Biochemist: The target is a WYL domain-containing protein from Bacteroidota.

Target sequence: MPANKNALIRYKIIDKCLRNRYRRWTIEDLVDACSDALYDMEGIDKGVSLRTVQGDIQIMRSDKLGYNAPIEVYENKFYRYADPEYSINENPLNAEDYELMEKAVCLIGEISENETAKELKKVLSKLKEKLLFLL

Starting minibinder: NEIRSAFRDIDSDGLARVLRKTFKIFLPDYSDEKIEELVEIVIEFLIAANKGIIDEEFDKKLQKRLRKVLQ

Predicted starting complex, target first:
Amino acid sequence: MPANKNALIRYKIIDKCLRNRYRRWTIEDLVDACSDALYDMEGIDKGVSLRTVQGDIQIMRSDKLGYNAPIEVYENKFYRYADPEYSINENPLNAEDYELMEKAVCLIGEISENETAKELKKVLSKLKEKLLFLL
Amino acid sequence: NEIRSAFRDIDSDGLARVLRKTFKIFLPDYSDEKIEELVEIVIEFLIAANKGIIDEEFDKKLQKRLRKVLQ
Repeated sequence: MPANKNALIRYKIIDKCLRNRYRRWTIEDLVDACSDALYDMEGIDKGVSLRTVQGDIQIMRSDKLGYNAPIEVYENKFYRYADPEYSINENPLNAEDYELMEKAVCLIGEISENETAKELKKVLSKLKEKLLFLL
Repeated sequence: NEIRSAFRDIDSDGLARVLRKTFKIFLPDYSDEKIEELVEIVIEFLIAANKGIIDEEFDKKLQKRLRKVLQ
């Protein structure tokens, strides 16, 4: 399957951006993110064009590669996923997810003498153990 | 206790995604709104702890939110 390597990288970068709901993303922001990532990962110092990223978004929205990504535009210029849980790579929970959860439980556990920390630790510890069982 | 240096090593966006996935799997009766509220409570608590700004009023407000979500 001769998918363009740089296109697949761009889709993953756009996916990473749009999964970050704590920032608003213009098309120019997405272009910059793709350009920076391709430089960092592949040594490609020629920037990515606006037209290329616009085409990437249309492909990601479509069924051509099976993504059907719910990319929407709001306030006429910002891009986001309509479903904040969406990713083009719907991977199940993995060992890296477990490690991050364990670190969070440890950090909360270092907060002594706090009832909120005690309650959160109980909830997260039970879920961490269940997560380990699924792995 | 300060968790500031340890928290710098955690991608809060990554943690939010893991929490959301985990909660959806193990709390299937919770609505998407309840799950997001629980995620926000955890993230807000960790951020506040890292900044050293957990005071009695903040803690009380967050406890009320947490108990409401967990009902």

Structural biologist: Every structure and binding outcome here comes from prediction, not from measurement.

Biochemist: Should I expect K24I/E36P to leave binding intact, or change it?

Structural biologist: Leave it intact, by prediction, so the starting design remains the incumbent. In binder helix 2, Ile24 reaches target Leu65, whereas Lys24 has no steady partner. Position 36, in helix 3, has none as glutamate or proline. Among other shifts, binder Lys21 loses its salt bridge to target Asp97, so gains and losses may cancel.

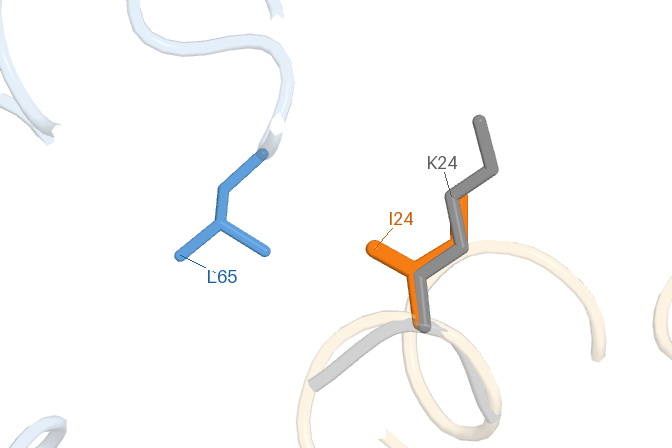
K24I near target Leu65, with the old binder overlaid on the new pose, the old side chain gray, the new one orange and the target blue. In every panel, a dashed line is a polar contact in that particular model; the text goes by what most predictions agree on, which may be fewer bonds.

Biochemist: Does I3F tend to improve or spoil binding?

Structural biologist: It tends to improve predicted binding. In binder helix 1, Ile3 only grazes target Leu107, while Phe3 rests against both Leu107 and Ile111. The larger ring probably covers more of this hydrophobic patch. Binder Leu62 and Leu70 also gain contacts with target Thr116 and Val123, respectively. I3F is carried forward.

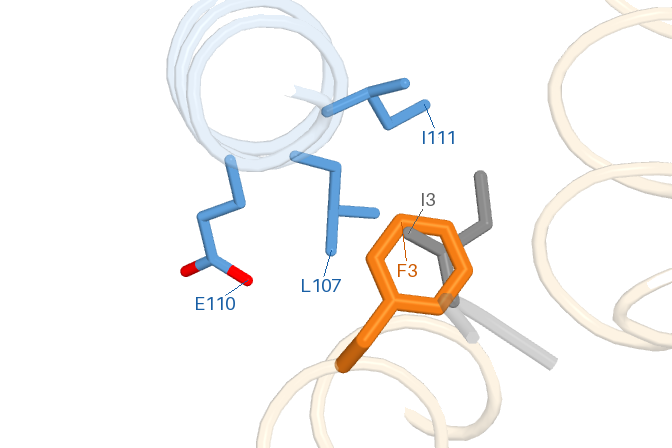
I3F with target Leu107, Glu110 and Ile111.

Biochemist: What would you expect if L62V were applied to the binder?

Structural biologist: Expect roughly unchanged binding. Leucine and valine both meet target Thr116 from helix 4, so the shorter hydrophobic side chain seems sufficient. Contacts shift elsewhere without a net benefit, and the incumbent keeps Leu62.

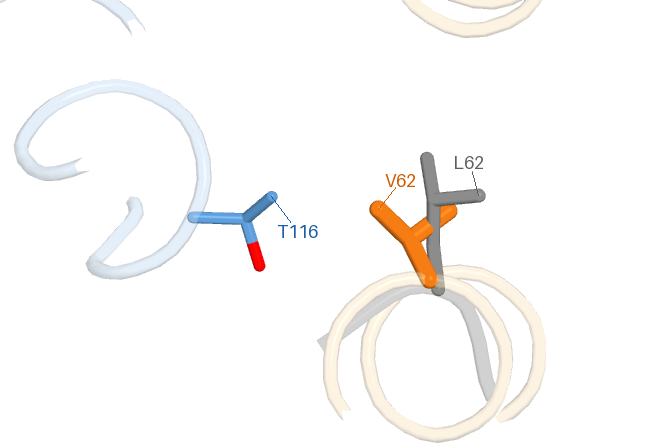
L62V beside target Thr116.

Biochemist: How would you describe the impact of F3H on binding?

Structural biologist: Negligible, the prediction suggests. The more polar histidine gives up phenylalanine's contacts with target Leu107 and Ile111 and finds no steady replacement. The contacts don't explain why that costs so little. Phe3 stays in the binder.

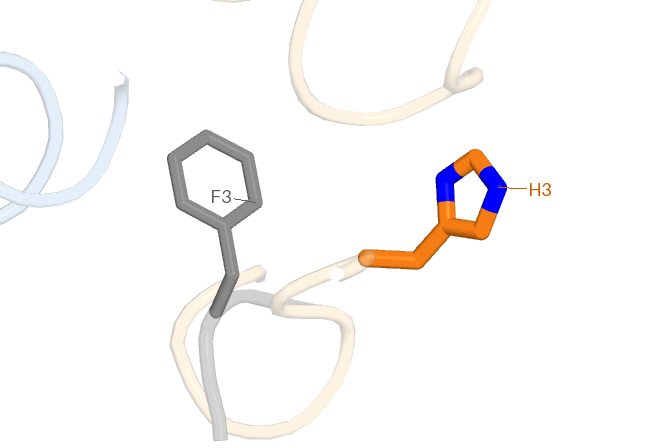
F3H, with the old binder overlaid on the new pose and no target residue close enough to draw.

Biochemist: Should I expect E2H/I25F to change binding?

Structural biologist: Yes, a change for the better is predicted. Binder His2 hydrogen-bonds to target Glu110, where Glu2 has no lasting contact and carries a like charge. In helix 2, binder position 25 trades target Leu93 for Tyr67 and Leu134, plausible partners for an aromatic ring. Neither edit can take the credit alone, and both join the incumbent.

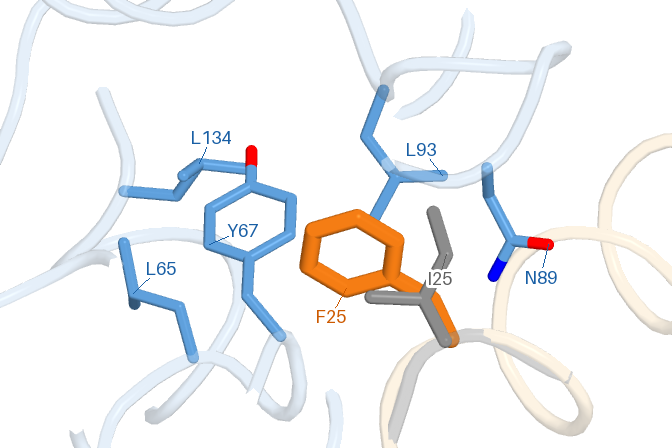
I25F, overlaid on the new pose, with target Leu65, Tyr67, Asn89, Leu93 and Leu134.

Biochemist: Does Q63A tend to help or harm binding?

Structural biologist: It seems to do neither in the model. Binder Gln63, in helix 4, lies against target Thr116, while Ala63 hydrogen-bonds to it through the backbone. Binder Asp59 adds hydrogen bonds to target Glu115 and Thr116, though some hydrophobic contacts are lost elsewhere. The glutamine side chain looks dispensable, but the incumbent stands.

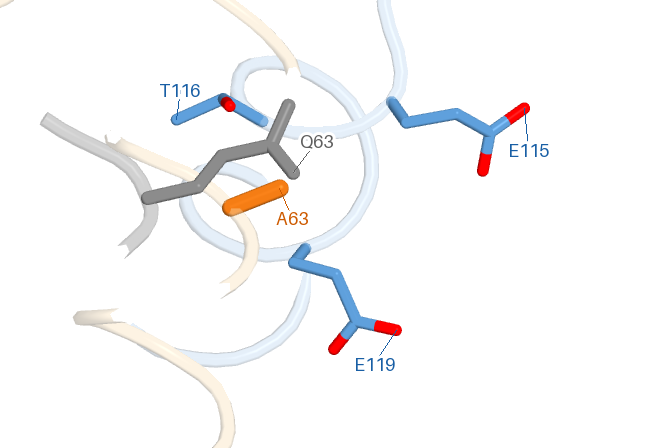
Q63A with target Glu115, Thr116 and Glu119.

Biochemist: What would you expect from L66F?

Structural biologist: Expect weaker binding, likely. Binder Leu66, also in helix 4, sits against target Glu119 and Leu120. Phenylalanine keeps Leu120 but exchanges Glu119 for Val123. Despite added contacts elsewhere, the broad ring may fit this spot less well than leucine does. The edit is dropped.

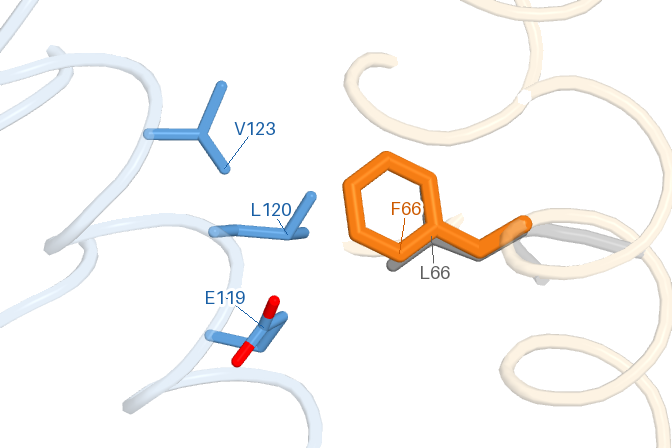
L66F, overlaid on the new pose, with target Glu119, Leu120 and Val123.

Biochemist: How would you describe the impact of V18R?

Structural biologist: Most likely negligible for predicted binding. Binder Val18, in helix 2, touches target Asp97. Arginine forms salt bridges with target Glu96 and Asp97 and leans on Leu100, but binder Leu15 loses target Ala104, and binder Thr22 loses target Leu127. Those losses, or the cost of taking charges out of water, may offset the pairing. The incumbent keeps Val18.

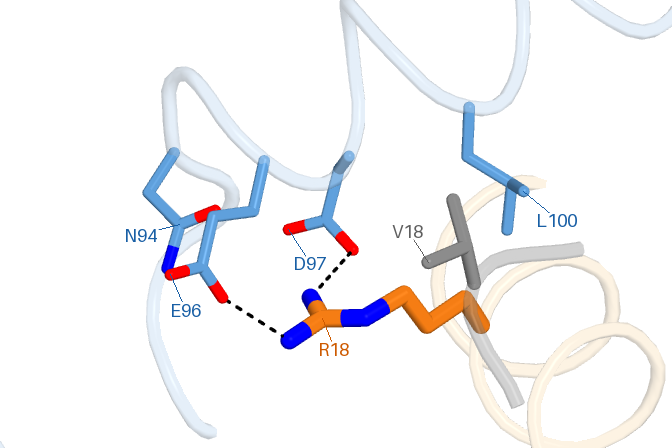
V18R with target Asn94, Glu96, Asp97 and Leu100.

Biochemist: Would F25I/L46S leave binding intact, or change it?

Structural biologist: Change it greatly for the worse, by prediction. In the incumbent, Phe25 meets target Tyr67 and Leu134, and Leu46, in helix 3, meets target Leu107 and Ile108. The variant cannot be placed reliably on the target, so its contacts are unknown. Earlier designs tolerate Ile25, which casts suspicion on putting polar serine at a hydrophobic site, but the edits aren't separated. Neither is kept.

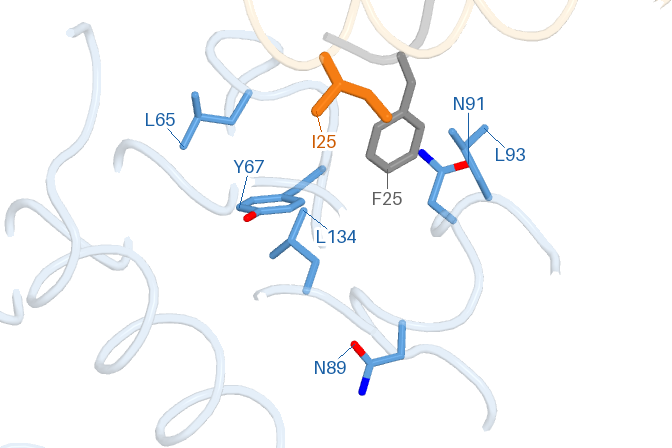
F25I with target Leu65, Tyr67, Asn89, Asn91, Leu93 and Leu134.

Biochemist: Does F26Y tend to improve or spoil binding?

Structural biologist: It tends to spoil it in the model. From binder helix 2, Phe26 nestles against target Leu127, Lys130 and Leu131. Tyrosine loses Leu131, and binder Val42 parts from target Leu124. The added hydroxyl is probably awkward in these largely nonpolar surroundings, and the incumbent retains Phe26.

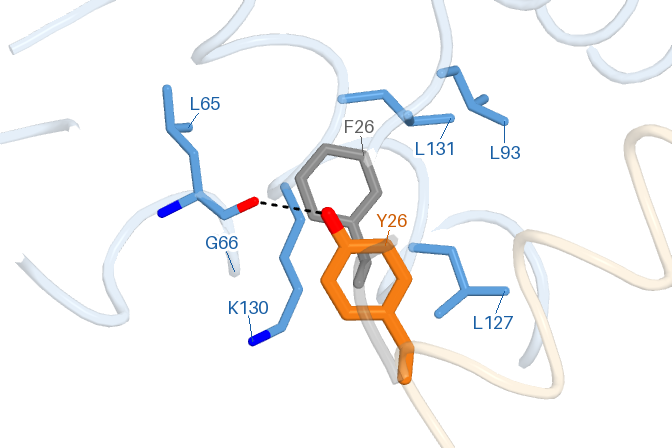
F26Y with nearby target residues, including Leu93, Leu127, Lys130 and Leu131.

Biochemist: What would you expect if T22I were applied?

Structural biologist: Expect stronger binding, probably. Binder Thr22, in helix 2, contacts target Met101 and Leu127, and isoleucine keeps both while adding Leu131. It branches like threonine but is longer and lacks the hydroxyl, which should suit this oily surface. Binder Phe25 and Phe26 also reach target Lys12 and Met41, respectively. This variant becomes the incumbent.

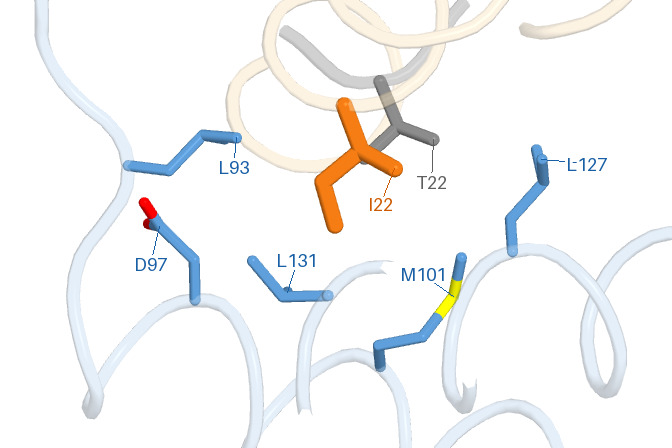
T22I with target Leu93, Asp97, Met101, Leu127 and Leu131.

Biochemist: How would you describe the impact of V18S/I54L on binding?

Structural biologist: Positive, most likely, going by the prediction. Binder Ser18 keeps valine's contacts with target Asp97 and Leu100 and adds a hydrogen bond to Asp97, a natural partner for a hydroxyl. In a binder loop, Ile54 only brushes target Asn114, and Leu54 brushes Ile111 as well. The hydrogen bond is an appealing explanation, but the edits arrive together, and both are carried forward.

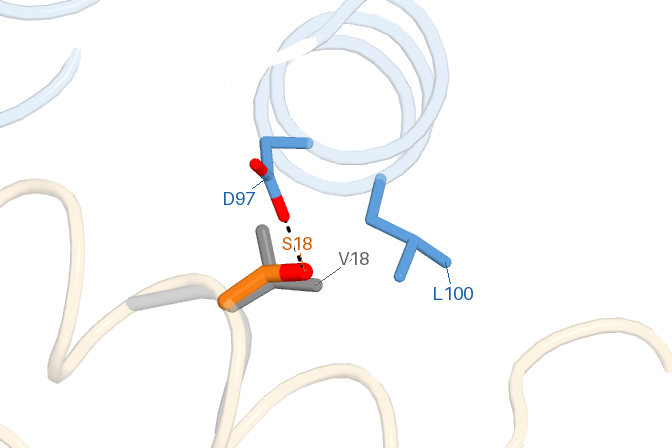
V18S with target Asp97 and Leu100.

Biochemist: Should I expect F7Y/Q63A to preserve binding, or alter it?

Structural biologist: Expect it to be preserved. In binder helix 1, either ring at position 7 contacts target Leu107. Binder Gln63 now only skims target Glu115, Thr116 and Glu119, while Ala63 touches Glu115 and makes a backbone hydrogen bond to Thr116. Binder Arg67 loses its salt bridge to target Glu119, perhaps offsetting such gains. Neither edit is adopted.

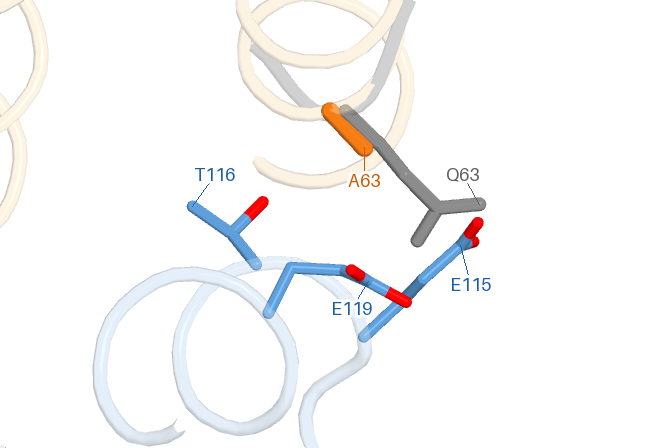
Q63A beside target Glu115, Thr116 and Glu119.

Biochemist: Is S18L likely to improve or spoil binding?

Structural biologist: It is predicted to spoil it. Leucine still touches target Asp97 and Leu100 and adds Met101, but gives up serine's hydrogen bond. Meanwhile binder Leu15 loses target Leu100, and binder Leu19 loses target Met101. The nonpolar bulk may displace its neighbours while offering the aspartate no polar partner. The incumbent keeps Ser18.

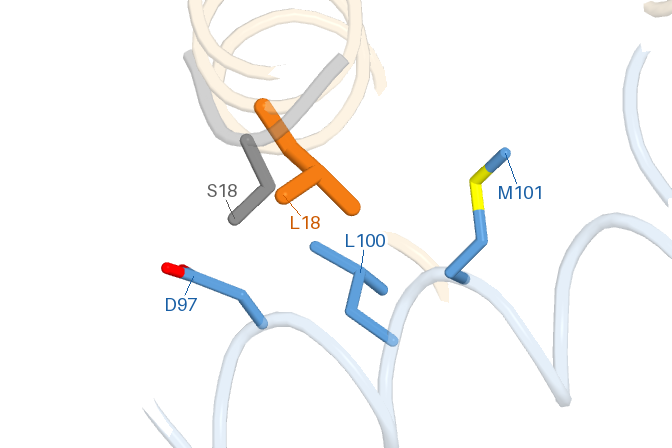
S18L with target Asp97, Leu100 and Met101.

Biochemist: What would you expect from F7Y alone?

Structural biologist: Expect about the same binding. Tyrosine lies against target Leu107 just as phenylalanine does, so the hydroxyl seems to be accommodated here, unlike at binder position 26. It brings no clear advantage, and the incumbent is unchanged.

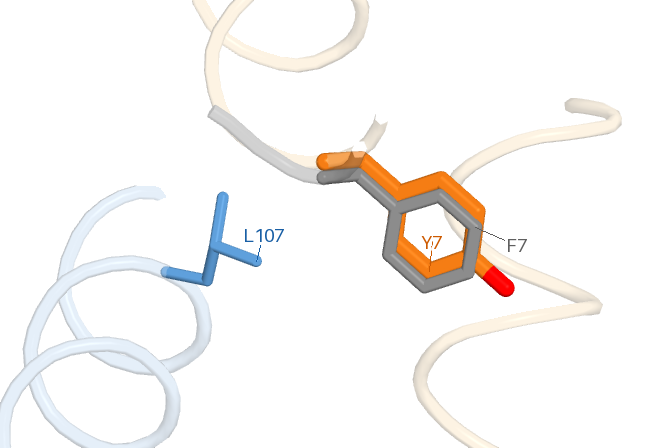
F7Y beside target Leu107.

Biochemist: How would you describe the impact of G14A?

Structural biologist: Negligible, as modelled. Glycine and alanine both make only glancing contact with target Leu100 from helix 2. Alanine generally favors helices, and the backbones of binder Lys24 and Phe25 gain hydrogen bonds to target Lys12, yet no benefit emerges. The binder keeps Gly14.

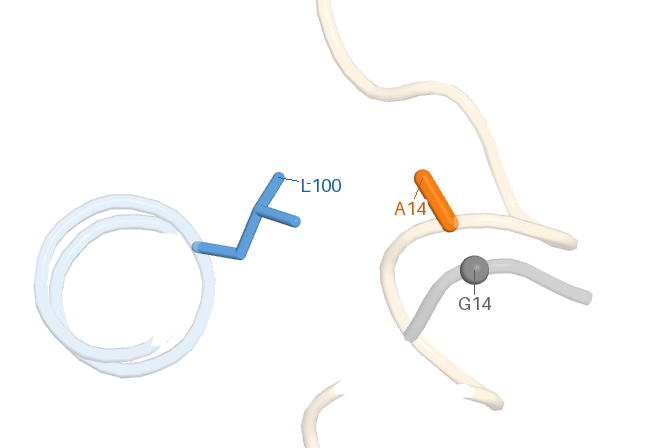
G14A beside target Leu100.

Biochemist: Should I expect F7L/L66R to leave binding intact, or change it?

Structural biologist: Expect a large change for the worse. Binder Leu7 keeps phenylalanine's contact with target Leu107. Binder Arg66 adds a salt bridge to target Glu119 but loses leucine's contact with Leu120, and binder Arg67 loses its own bridge to that glutamate. Trading hydrophobic packing for a competing charge may be the problem, though F7L could contribute. Both edits are dropped.

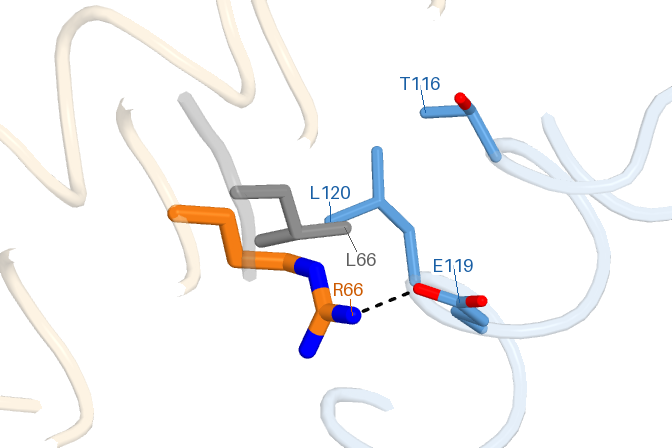
L66R with target Thr116, Glu119 and Leu120.

Biochemist: Which design is best overall?

Structural biologist: The incumbent carrying E2H/I3F/V18S/T22I/I25F/I54L. It is predicted to bind far better than the start, and its interface is modelled with confidence.

Final sequence: NHFRSAFRDIDSDGLARSLRKIFKFFLPDYSDEKIEELVEIVIEFLIAANKGILDEEFDKKLQKRLRKVLQ

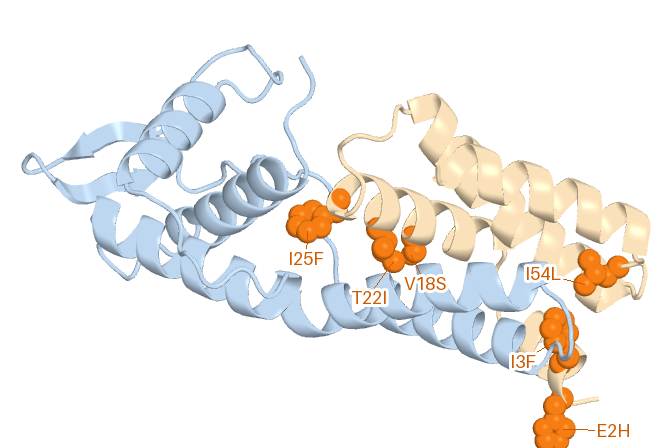
The final complex, with the target pale blue, the binder pale orange and side chains that differ from the start as orange spheres.

Biochemist: What does this target want from a binder?

Structural biologist: The predictions favor hydrophobic coverage of its helices. Binder Ile22, Phe23, Phe25 and Phe26 cover the surface formed by target Leu93, Met101, Leu124, Leu127, Leu131 and Leu134, with isoleucine preferred over threonine at 22. Binder Phe3 meets target Leu107 and Ile111 and does better than isoleucine, although histidine fares similarly. Binder Leu66 suits target Leu120, and binder Phe45, never edited, spans target Ile111 to Leu120.

They also favor polar partners beside that surface: binder Ser18 and Lys21 for target Asp97, binder Asp59 for target Asn114 and Thr116, and binder Arg67 for target Glu119. Extra salt bridges alone promise no gain, and binder positions 7, 14, 62 and 63 tolerate modest edits without benefit.

In the binder, the predictions argue against tyrosine at 26, leucine at 18 and phenylalanine at 66. Arginine at 66 and serine at 46 also look worth avoiding, though that evidence comes only from paired edits.